The starting design is an antibody Fv set against a SarA/Rot family transcriptional regulator from Mammaliicoccus sciuri. Its heavy chain (HC) lies mostly over target loops, while its light chain (LC) covers a helix end and the neighbouring strands.

Target: MNINEILDYETRRINIEKHLLLTEDISYQELMILNIIKNYESDIVNMKNLRSEALSYGLDYQKSITSLFKKGYFLKRRCEKDERKVEIYKVDYQKINNKIKVLEQLVNEK

Starting design: VH: EVKLEESGGGLVQPGGSMKLSCAASGFTFSSTGIDWVRQSPEKGLEWVAEISSKASGNAIHYAESVKGRFTVSRDDSKSSVYLQMNSLRAEDTGIYYCSGPTGDYWGQGTLVTVSA VL: QVVLTQSPGIMSASPGEKVTITCSASSSVEYMYWFQQKPGTSPKLWIYSTDELASGVPARFRGSGSGTSYSLTISRMEAEDAATYYCQQGWYLPPTFGGGTKLEIK

Predicted structure:
Amino acid sequence: MNINEILDYETRRINIEKHLLLTEDISYQELMILNIIKNYESDIVNMKNLRSEALSYGLDYQKSITSLFKKGYFLKRRCEKDERKVEIYKVDYQKINNKIKVLEQLVNEK
Amino acid sequence: EVKLEESGGGLVQPGGSMKLSCAASGFTFSSTGIDWVRQSPEKGLEWVAEISSKASGNAIHYAESVKGRFTVSRDDSKSSVYLQMNSLRAEDTGIYYCSGPTGDYWGQGTLVTVSA
Amino acid sequence: QVVLTQSPGIMSASPGEKVTITCSASSSVEYMYWFQQKPGTSPKLWIYSTDELASGVPARFRGSGSGTSYSLTISRMEAEDAATYYCQQGWYLPPTFGGGTKLEIK
Repeated sequence: MNINEILDYETRRINIEKHLLLTEDISYQELMILNIIKNYESDIVNMKNLRSEALSYGLDYQKSITSLFKKGYFLKRRCEKDERKVEIYKVDYQKINNKIKVLEQLVNEK
Repeated sequence: EVKLEESGGGLVQPGGSMKLSCAASGFTFSSTGIDWVRQSPEKGLEWVAEISSKASGNAIHYAESVKGRFTVSRDDSKSSVYLQMNSLRAEDTGIYYCSGPTGDYWGQGTLVTVSA
Repeated sequence: QVVLTQSPGIMSASPGEKVTITCSASSSVEYMYWFQQKPGTSPKLWIYSTDELASGVPARFRGSGSGTSYSLTISRMEAEDAATYYCQQGWYLPPTFGGGTKLEIK
């Protein structure tokens, strides 16, 4: 891959990101975190595992997780056995899948 | 379209047993946690139990008022959740709802009446 | 468990009036949910994550609050807004509901 191909990729990513924000009210980073959550296939997600995986992809997870909770993709609660810890629960896979589908359609267009 | 439908309610004597069903459609049931919530004039809305997805180990939590008497279970092949209620008391009387993730989806409810 | 106390228990409002319903938590919680219920129907999610309107909820509704003090506000009462409103927390197990506020139209 040469530098011009890298520039073409970045231009396309920026345009997709702008479209997602304007029409779907979701950032590219938020959607990447939703894809990580989707792959767990679980309605309860360990916060430590999610943060570790997001960091491995270089994602800014803290603000994105807070924003996704506020947008209703999942709930947060104190863990029963250790109320100092917080877990993600009630993950809404239908809502997540709908948003991922929009990205996939945008990526596959031209 | 997400749909939740409760059934199995009716009249029962104190000390009796009853099994409620919650049939779900329109979403990926096997990855979804389901709650039971009941409503009565005296106590209003009261959470009863939750059951998580199979991937979460089908973890179960009960309200203290029903612990030991009620058992929640699920059958992913039938997209259904069940509430087995034993040793029923007058204070268990109410409309029983099942509820999906984030509170977006509620069934229409099934009435349980515990009366001598 | 977290006790949610709603105020008032019952109120009436004329069309066009501003309505405020409060929900006080016995312990600090991170967020609040609100449900609307009309007679003969199941509760409907009305406000989520403290201040986000559920799908189809009119823009005249507003949620606010933090910690132990939360509110639902209607900027201009309409006849269709007559219902019972419940707050609900899920931050601590067990999830708990407020006792409800019955809102009537004058």

All structures and binding outcomes here are computed, not measured. Numbering runs sequentially along each chain, and residues without an HC or LC label belong to the target.

HC Ser53 and HC Ser56 hydrogen-bond to Asp43, while HC Asp35 and HC Glu50 pair with Lys90 and Arg77. LC Tyr31 rests against Phe69, and the third LC binding loop follows the strand around Arg78.

The first variant makes the replacements LC Y48R and LC W91F. LC Tyr48 touches Lys71 and Gly72, and LC Trp91 covers Lys76, Arg77, Arg78 and Val86. The variant is expected to surpass the starting design in binding and becomes the running best. The phenylalanine gives up Lys76 but keeps the rest, including a backbone hydrogen bond with Arg78, so a smaller ring seems sufficient. The arginine keeps the tyrosine's contacts despite nearby Lys95, and HC Tyr105 gains a hydrogen bond to Asp92.

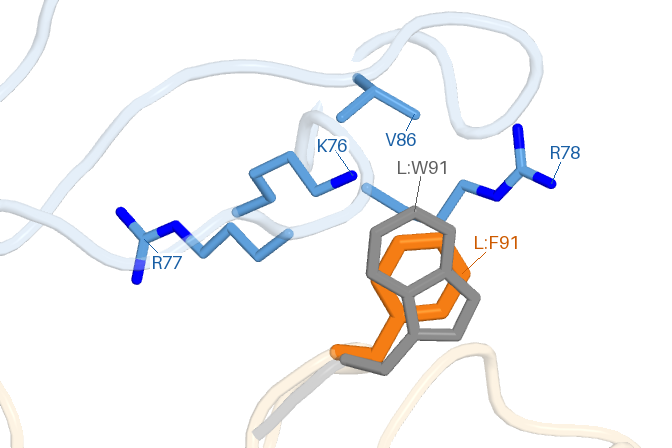
LC W91F beside Lys76, Arg77, Arg78 and Val86, with the old side chain gray, the new one orange and target residues blue. In every panel, a dashed line is a polar contact in that particular model; the text counts only contacts that most of the models share.

Next come HC G33D and LC Y31H. The glycine grazes Asp43 and Lys90, and the tyrosine hydrogen-bonds to the Lys76 backbone. The pair is expected to weaken the complex greatly and is dropped. The histidine loses that bond, the aspartate meets Lys90, and HC Ser53 loses its bonds to Asp43, perhaps because the added acid repels that residue.

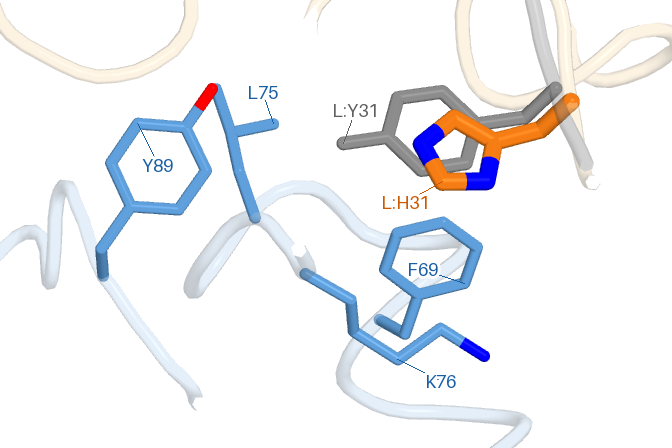
LC Y31H with Phe69, Leu75, Lys76 and Tyr89.

HC P101Q and LC D51W replace a proline lying along Lys90, Val91 and Asp92 and an aspartate paired with Lys70. Predicted association is disfavored relative to the running best. The glutamine retains only Asp92, the tryptophan hardly reaches Lys70, and HC Tyr105 lets go of Asp92. Lost packing and lost charge pairing probably both contribute.

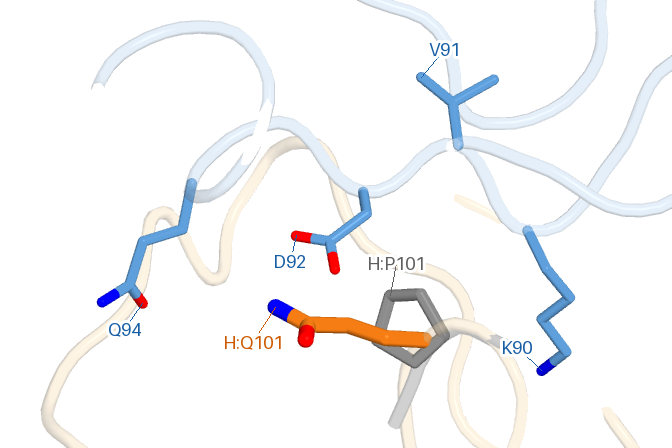
HC P101Q with Lys90, Val91, Asp92 and Gln94.

HC T28Q and LC Y92E alter a threonine touching Tyr93 and Asn97 and a tyrosine leaning on Arg78. When you put them in, predicted affinity rises, and both are carried forward. The glutamine reproduces the threonine's contacts, while the glutamate adds a salt bridge to Arg78, the likelier source of the gain.

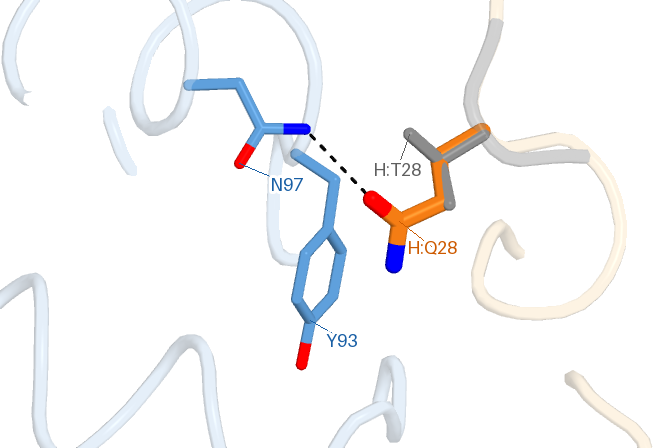
HC T28Q with Tyr93 and Asn97.

The next variant combines HC G26A, LC Y33L, LC L93P and LC P95E. The old glycine brushes Gln94, the tyrosine sits against Leu75, the leucine skims Arg77 and Glu80, and the proline has no lasting contact. It is expected to outdo the running best in binding and takes its place. LC Glu95 forms a salt bridge with Lys90 and LC Pro93 settles against Arg77, whereas HC Ala26 and LC Leu33 make only glancing contact. The new charge pair is a plausible cause, though it is not isolated.

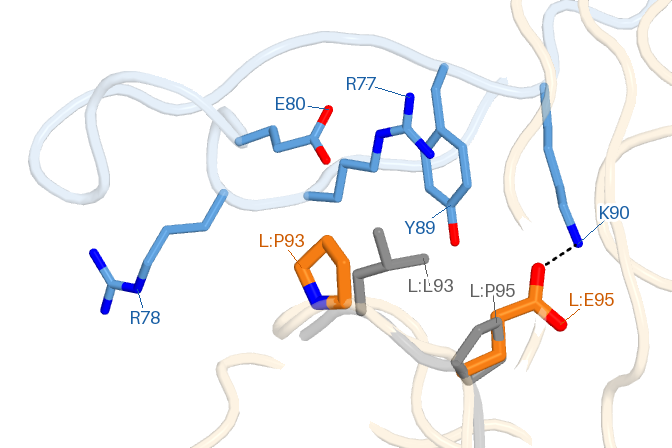
LC L93P and LC P95E with Arg77, Glu80 and Lys90.

LC F91L and LC E95R change the ring over Arg77, Arg78 and Val86 and the glutamate paired with Lys90. They are expected to destabilize the complex severely. The leucine loses Val86, and the arginine puts positive charge beside Lys90, probably turning attraction into repulsion.

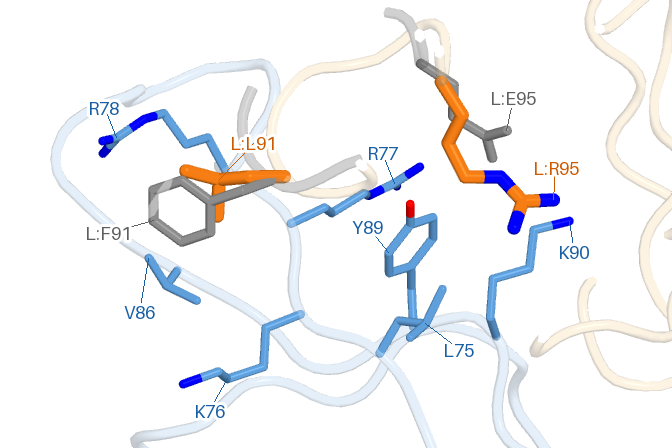
LC F91L and LC E95R with Arg77, Arg78, Val86 and Lys90.

LC Y31F removes the hydroxyl from the tyrosine bonded to Lys76, and LC F91S removes the ring touching Val86. Modelled association is less favorable than for the running best. LC Phe31 keeps Phe69 but loses the hydrogen bond, and LC Ser91 keeps only the backbone bond with Arg78. A new salt bridge from LC Glu30 to Arg78 apparently cannot compensate.

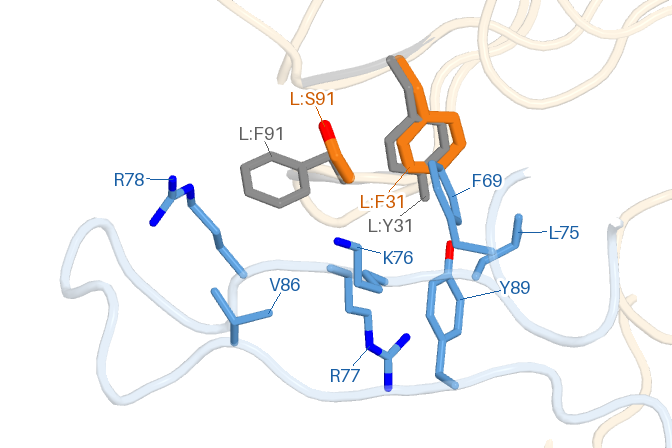
LC F91S and LC Y31F with Phe69, Lys76, Arg78 and Val86.

HC F27K, HC S31H, HC A55Y and LC E92W come together. Beforehand, the phenylalanine grazes Gln94, the serine bonds to the Glu41 and Asp43 backbones, the alanine touches Ser42, and the glutamate pairs with Arg78. With these in place, predicted affinity falls sharply. The lysine finds no stable partner, the histidine switches to Asn97, and the tryptophan forfeits the salt bridge. The tyrosine gains Glu41 and Tyr93, but HC Glu50 parts from Arg77, so added bulk seems a poor trade for polar contacts.

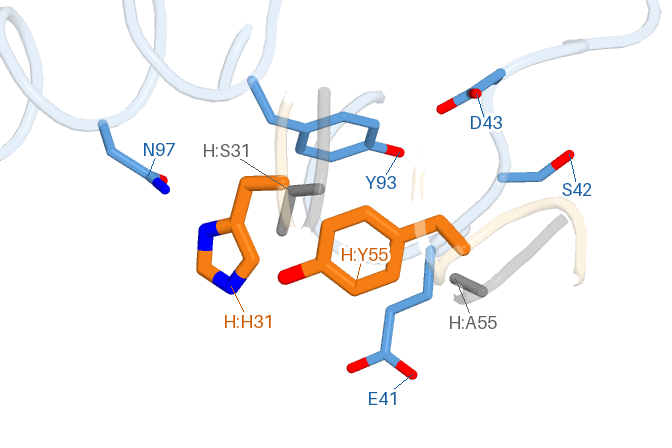
HC S31H and HC A55Y near Glu41, Ser42, Tyr93 and Asn97, with the old binder laid onto the new pose.

HC D35F and HC A55N replace an aspartate paired with Lys90 and the alanine on Ser42. This variant is expected to bind about as well as the running best, which stays. The phenylalanine lies against Tyr89 and Lys90, and the asparagine bonds to the Tyr40 and Glu41 backbones. These gains may offset the lost salt bridge.

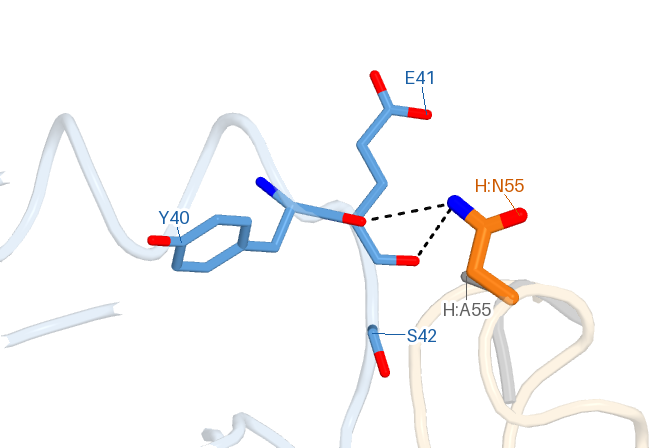
HC A55N with Tyr40, Glu41 and Ser42.

HC D35N, HC S53D, HC P101L and LC Y31K alter residues that hold, respectively, Lys90, Asp43, the Lys90 to Asp92 stretch, and Phe69 with Lys76. The set is expected to leave the complex far weaker. The Fv shifts, the asparagine loses Lys90, the aspartate bonds to Ser42 instead of Asp43, the leucine moves to Asp43, and the lysine loses Lys76. Repulsion between HC Asp53 and Asp43 may contribute, but the movement makes blame hard to assign.

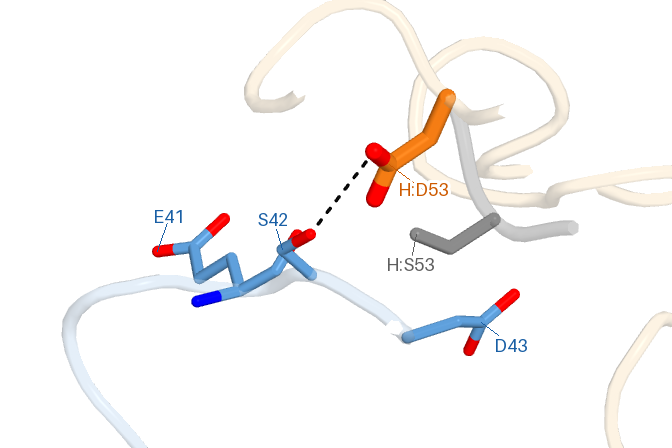
HC S53D with Glu41, Ser42 and Asp43.

HC A26G and LC R48Y restore starting residues where alanine brushes Gln94 and arginine touches Lys71 and Gly72. Computed association is disfavored against the running best. Both restored residues keep those contacts, and the like charge near Lys95 disappears, so local contacts do not explain the result. Farther away, HC Pro101 loses Val91.

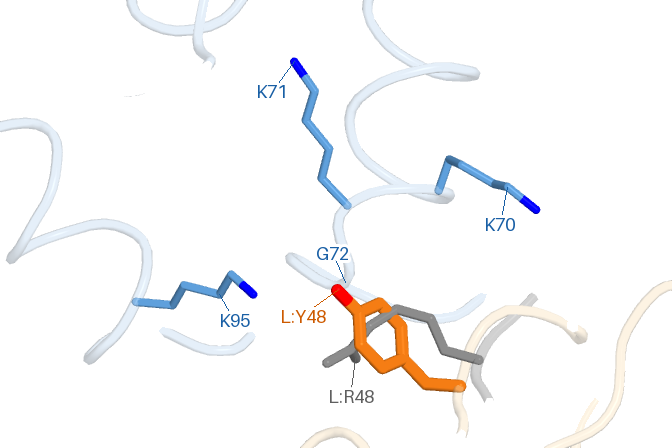
LC R48Y with Lys70, Lys71, Gly72 and Lys95.

LC Y31D and LC F91Y revisit the rings on Phe69 and Lys76 and on Arg77, Arg78 and Val86. When you introduce them, predicted affinity drops. LC Tyr91 preserves the phenylalanine's contacts, while LC Asp31 keeps only Phe69, which points to the loss of Lys76 as the cost.

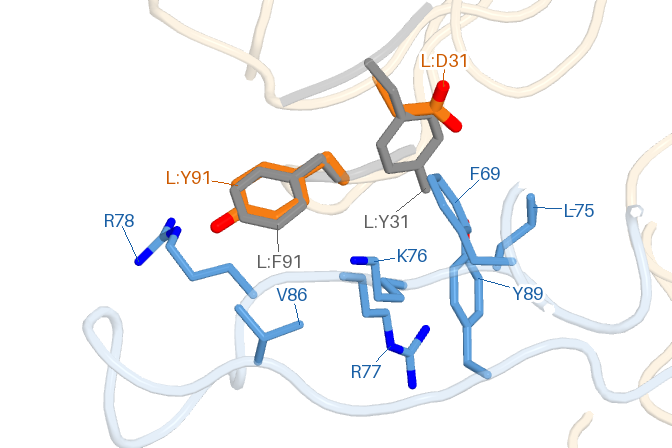
LC F91Y and LC Y31D with Phe69, Lys76, Arg77, Arg78 and Val86.

HC G33R and LC S49A change a glycine just reaching Asp43 and a serine against Phe69 and Lys70. The variant is expected roughly to equal the running best in binding and is not kept. The alanine preserves the serine's contacts. The arginine pairs with Asp43 and touches Tyr89 and Lys90, but its closeness to Arg77 may cancel the benefit.

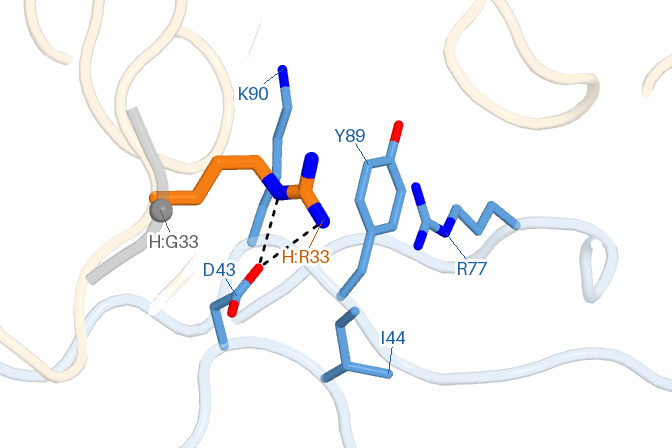
HC G33R with Asp43, Arg77, Tyr89 and Lys90.

HC F27L and HC D35Y replace the phenylalanine skimming Gln94 and the aspartate paired with Lys90. They are expected to leave the complex about as stable, and the running best stands. The leucine remains peripheral, while the tyrosine and HC Thr102 rest against Lys90, again suggesting that packing can substitute for this salt bridge.

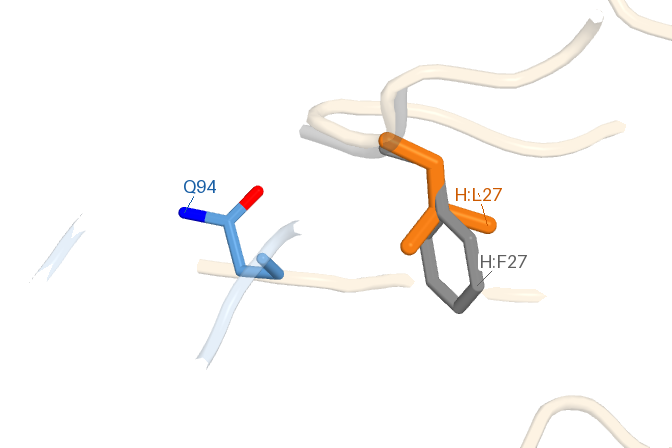
HC F27L with Gln94.

HC S53R and LC R48Q change the serine bonded to Asp43 and the arginine on Lys71 and Gly72. Predicted association is poorer than for the running best. HC Arg53 reaches instead to Tyr93 and the Lys38 and Tyr40 backbones, LC Gln48 bonds to the Lys70 backbone, and HC Ser31 loses Glu41. The new bonds apparently do not repay those losses.

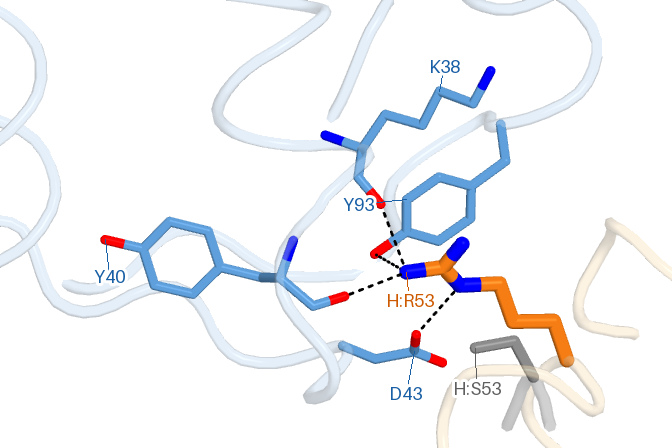
HC S53R near Lys38, Tyr40, Asp43 and Tyr93, with the old binder laid onto the new pose.

The best design overall is the fifth variant, carrying G26A and T28Q in HC and Y33L, Y48R, W91F, Y92E, L93P and P95E in LC. It is predicted to bind far better than the start, with a confidently modelled interface.

Final design: VH: EVKLEESGGGLVQPGGSMKLSCAASAFQFSSTGIDWVRQSPEKGLEWVAEISSKASGNAIHYAESVKGRFTVSRDDSKSSVYLQMNSLRAEDTGIYYCSGPTGDYWGQGTLVTVSA VL: QVVLTQSPGIMSASPGEKVTITCSASSSVEYMLWFQQKPGTSPKLWIRSTDELASGVPARFRGSGSGTSYSLTISRMEAEDAATYYCQQGFEPPETFGGGTKLEIK

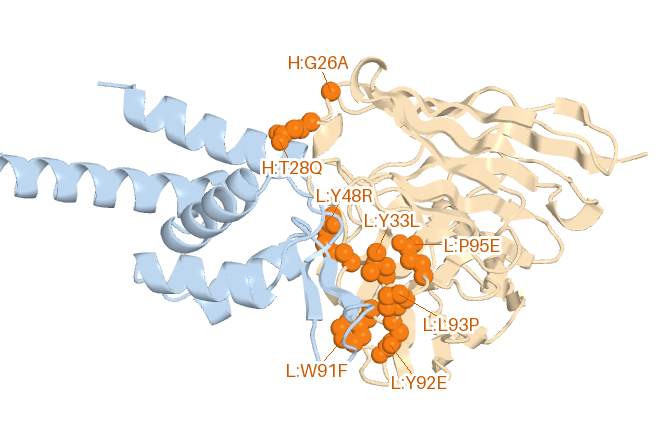
The whole final complex, with the target pale blue, the binder pale orange and side chains that differ from the start as orange spheres.

Since replacements always came in groups, preferences at single positions are inferences. The predictions favor acids facing the target's basic residues: LC Glu92 at Arg78, LC Glu95 at Lys90, LC Asp51 at Lys70 and HC Glu50 at Arg77. They favor LC Tyr31, which both covers Phe69 and bonds to Lys76, a ring such as LC Phe91 reaching Val86, and compact HC Pro101 along Lys90 to Asp92. LC Arg48 is also preferred, for unclear reasons.

The Glu41 to Asp43 loop appears best served by small hydrogen-bonding residues, HC Ser31 and HC Ser53, whereas HC Asp35 can apparently give way to an aromatic ring. The predictions argue against enlarging those serines, placing acid beside Asp43, reversing the charge of LC Glu95, or giving up the hydrogen bond to the Lys76 backbone.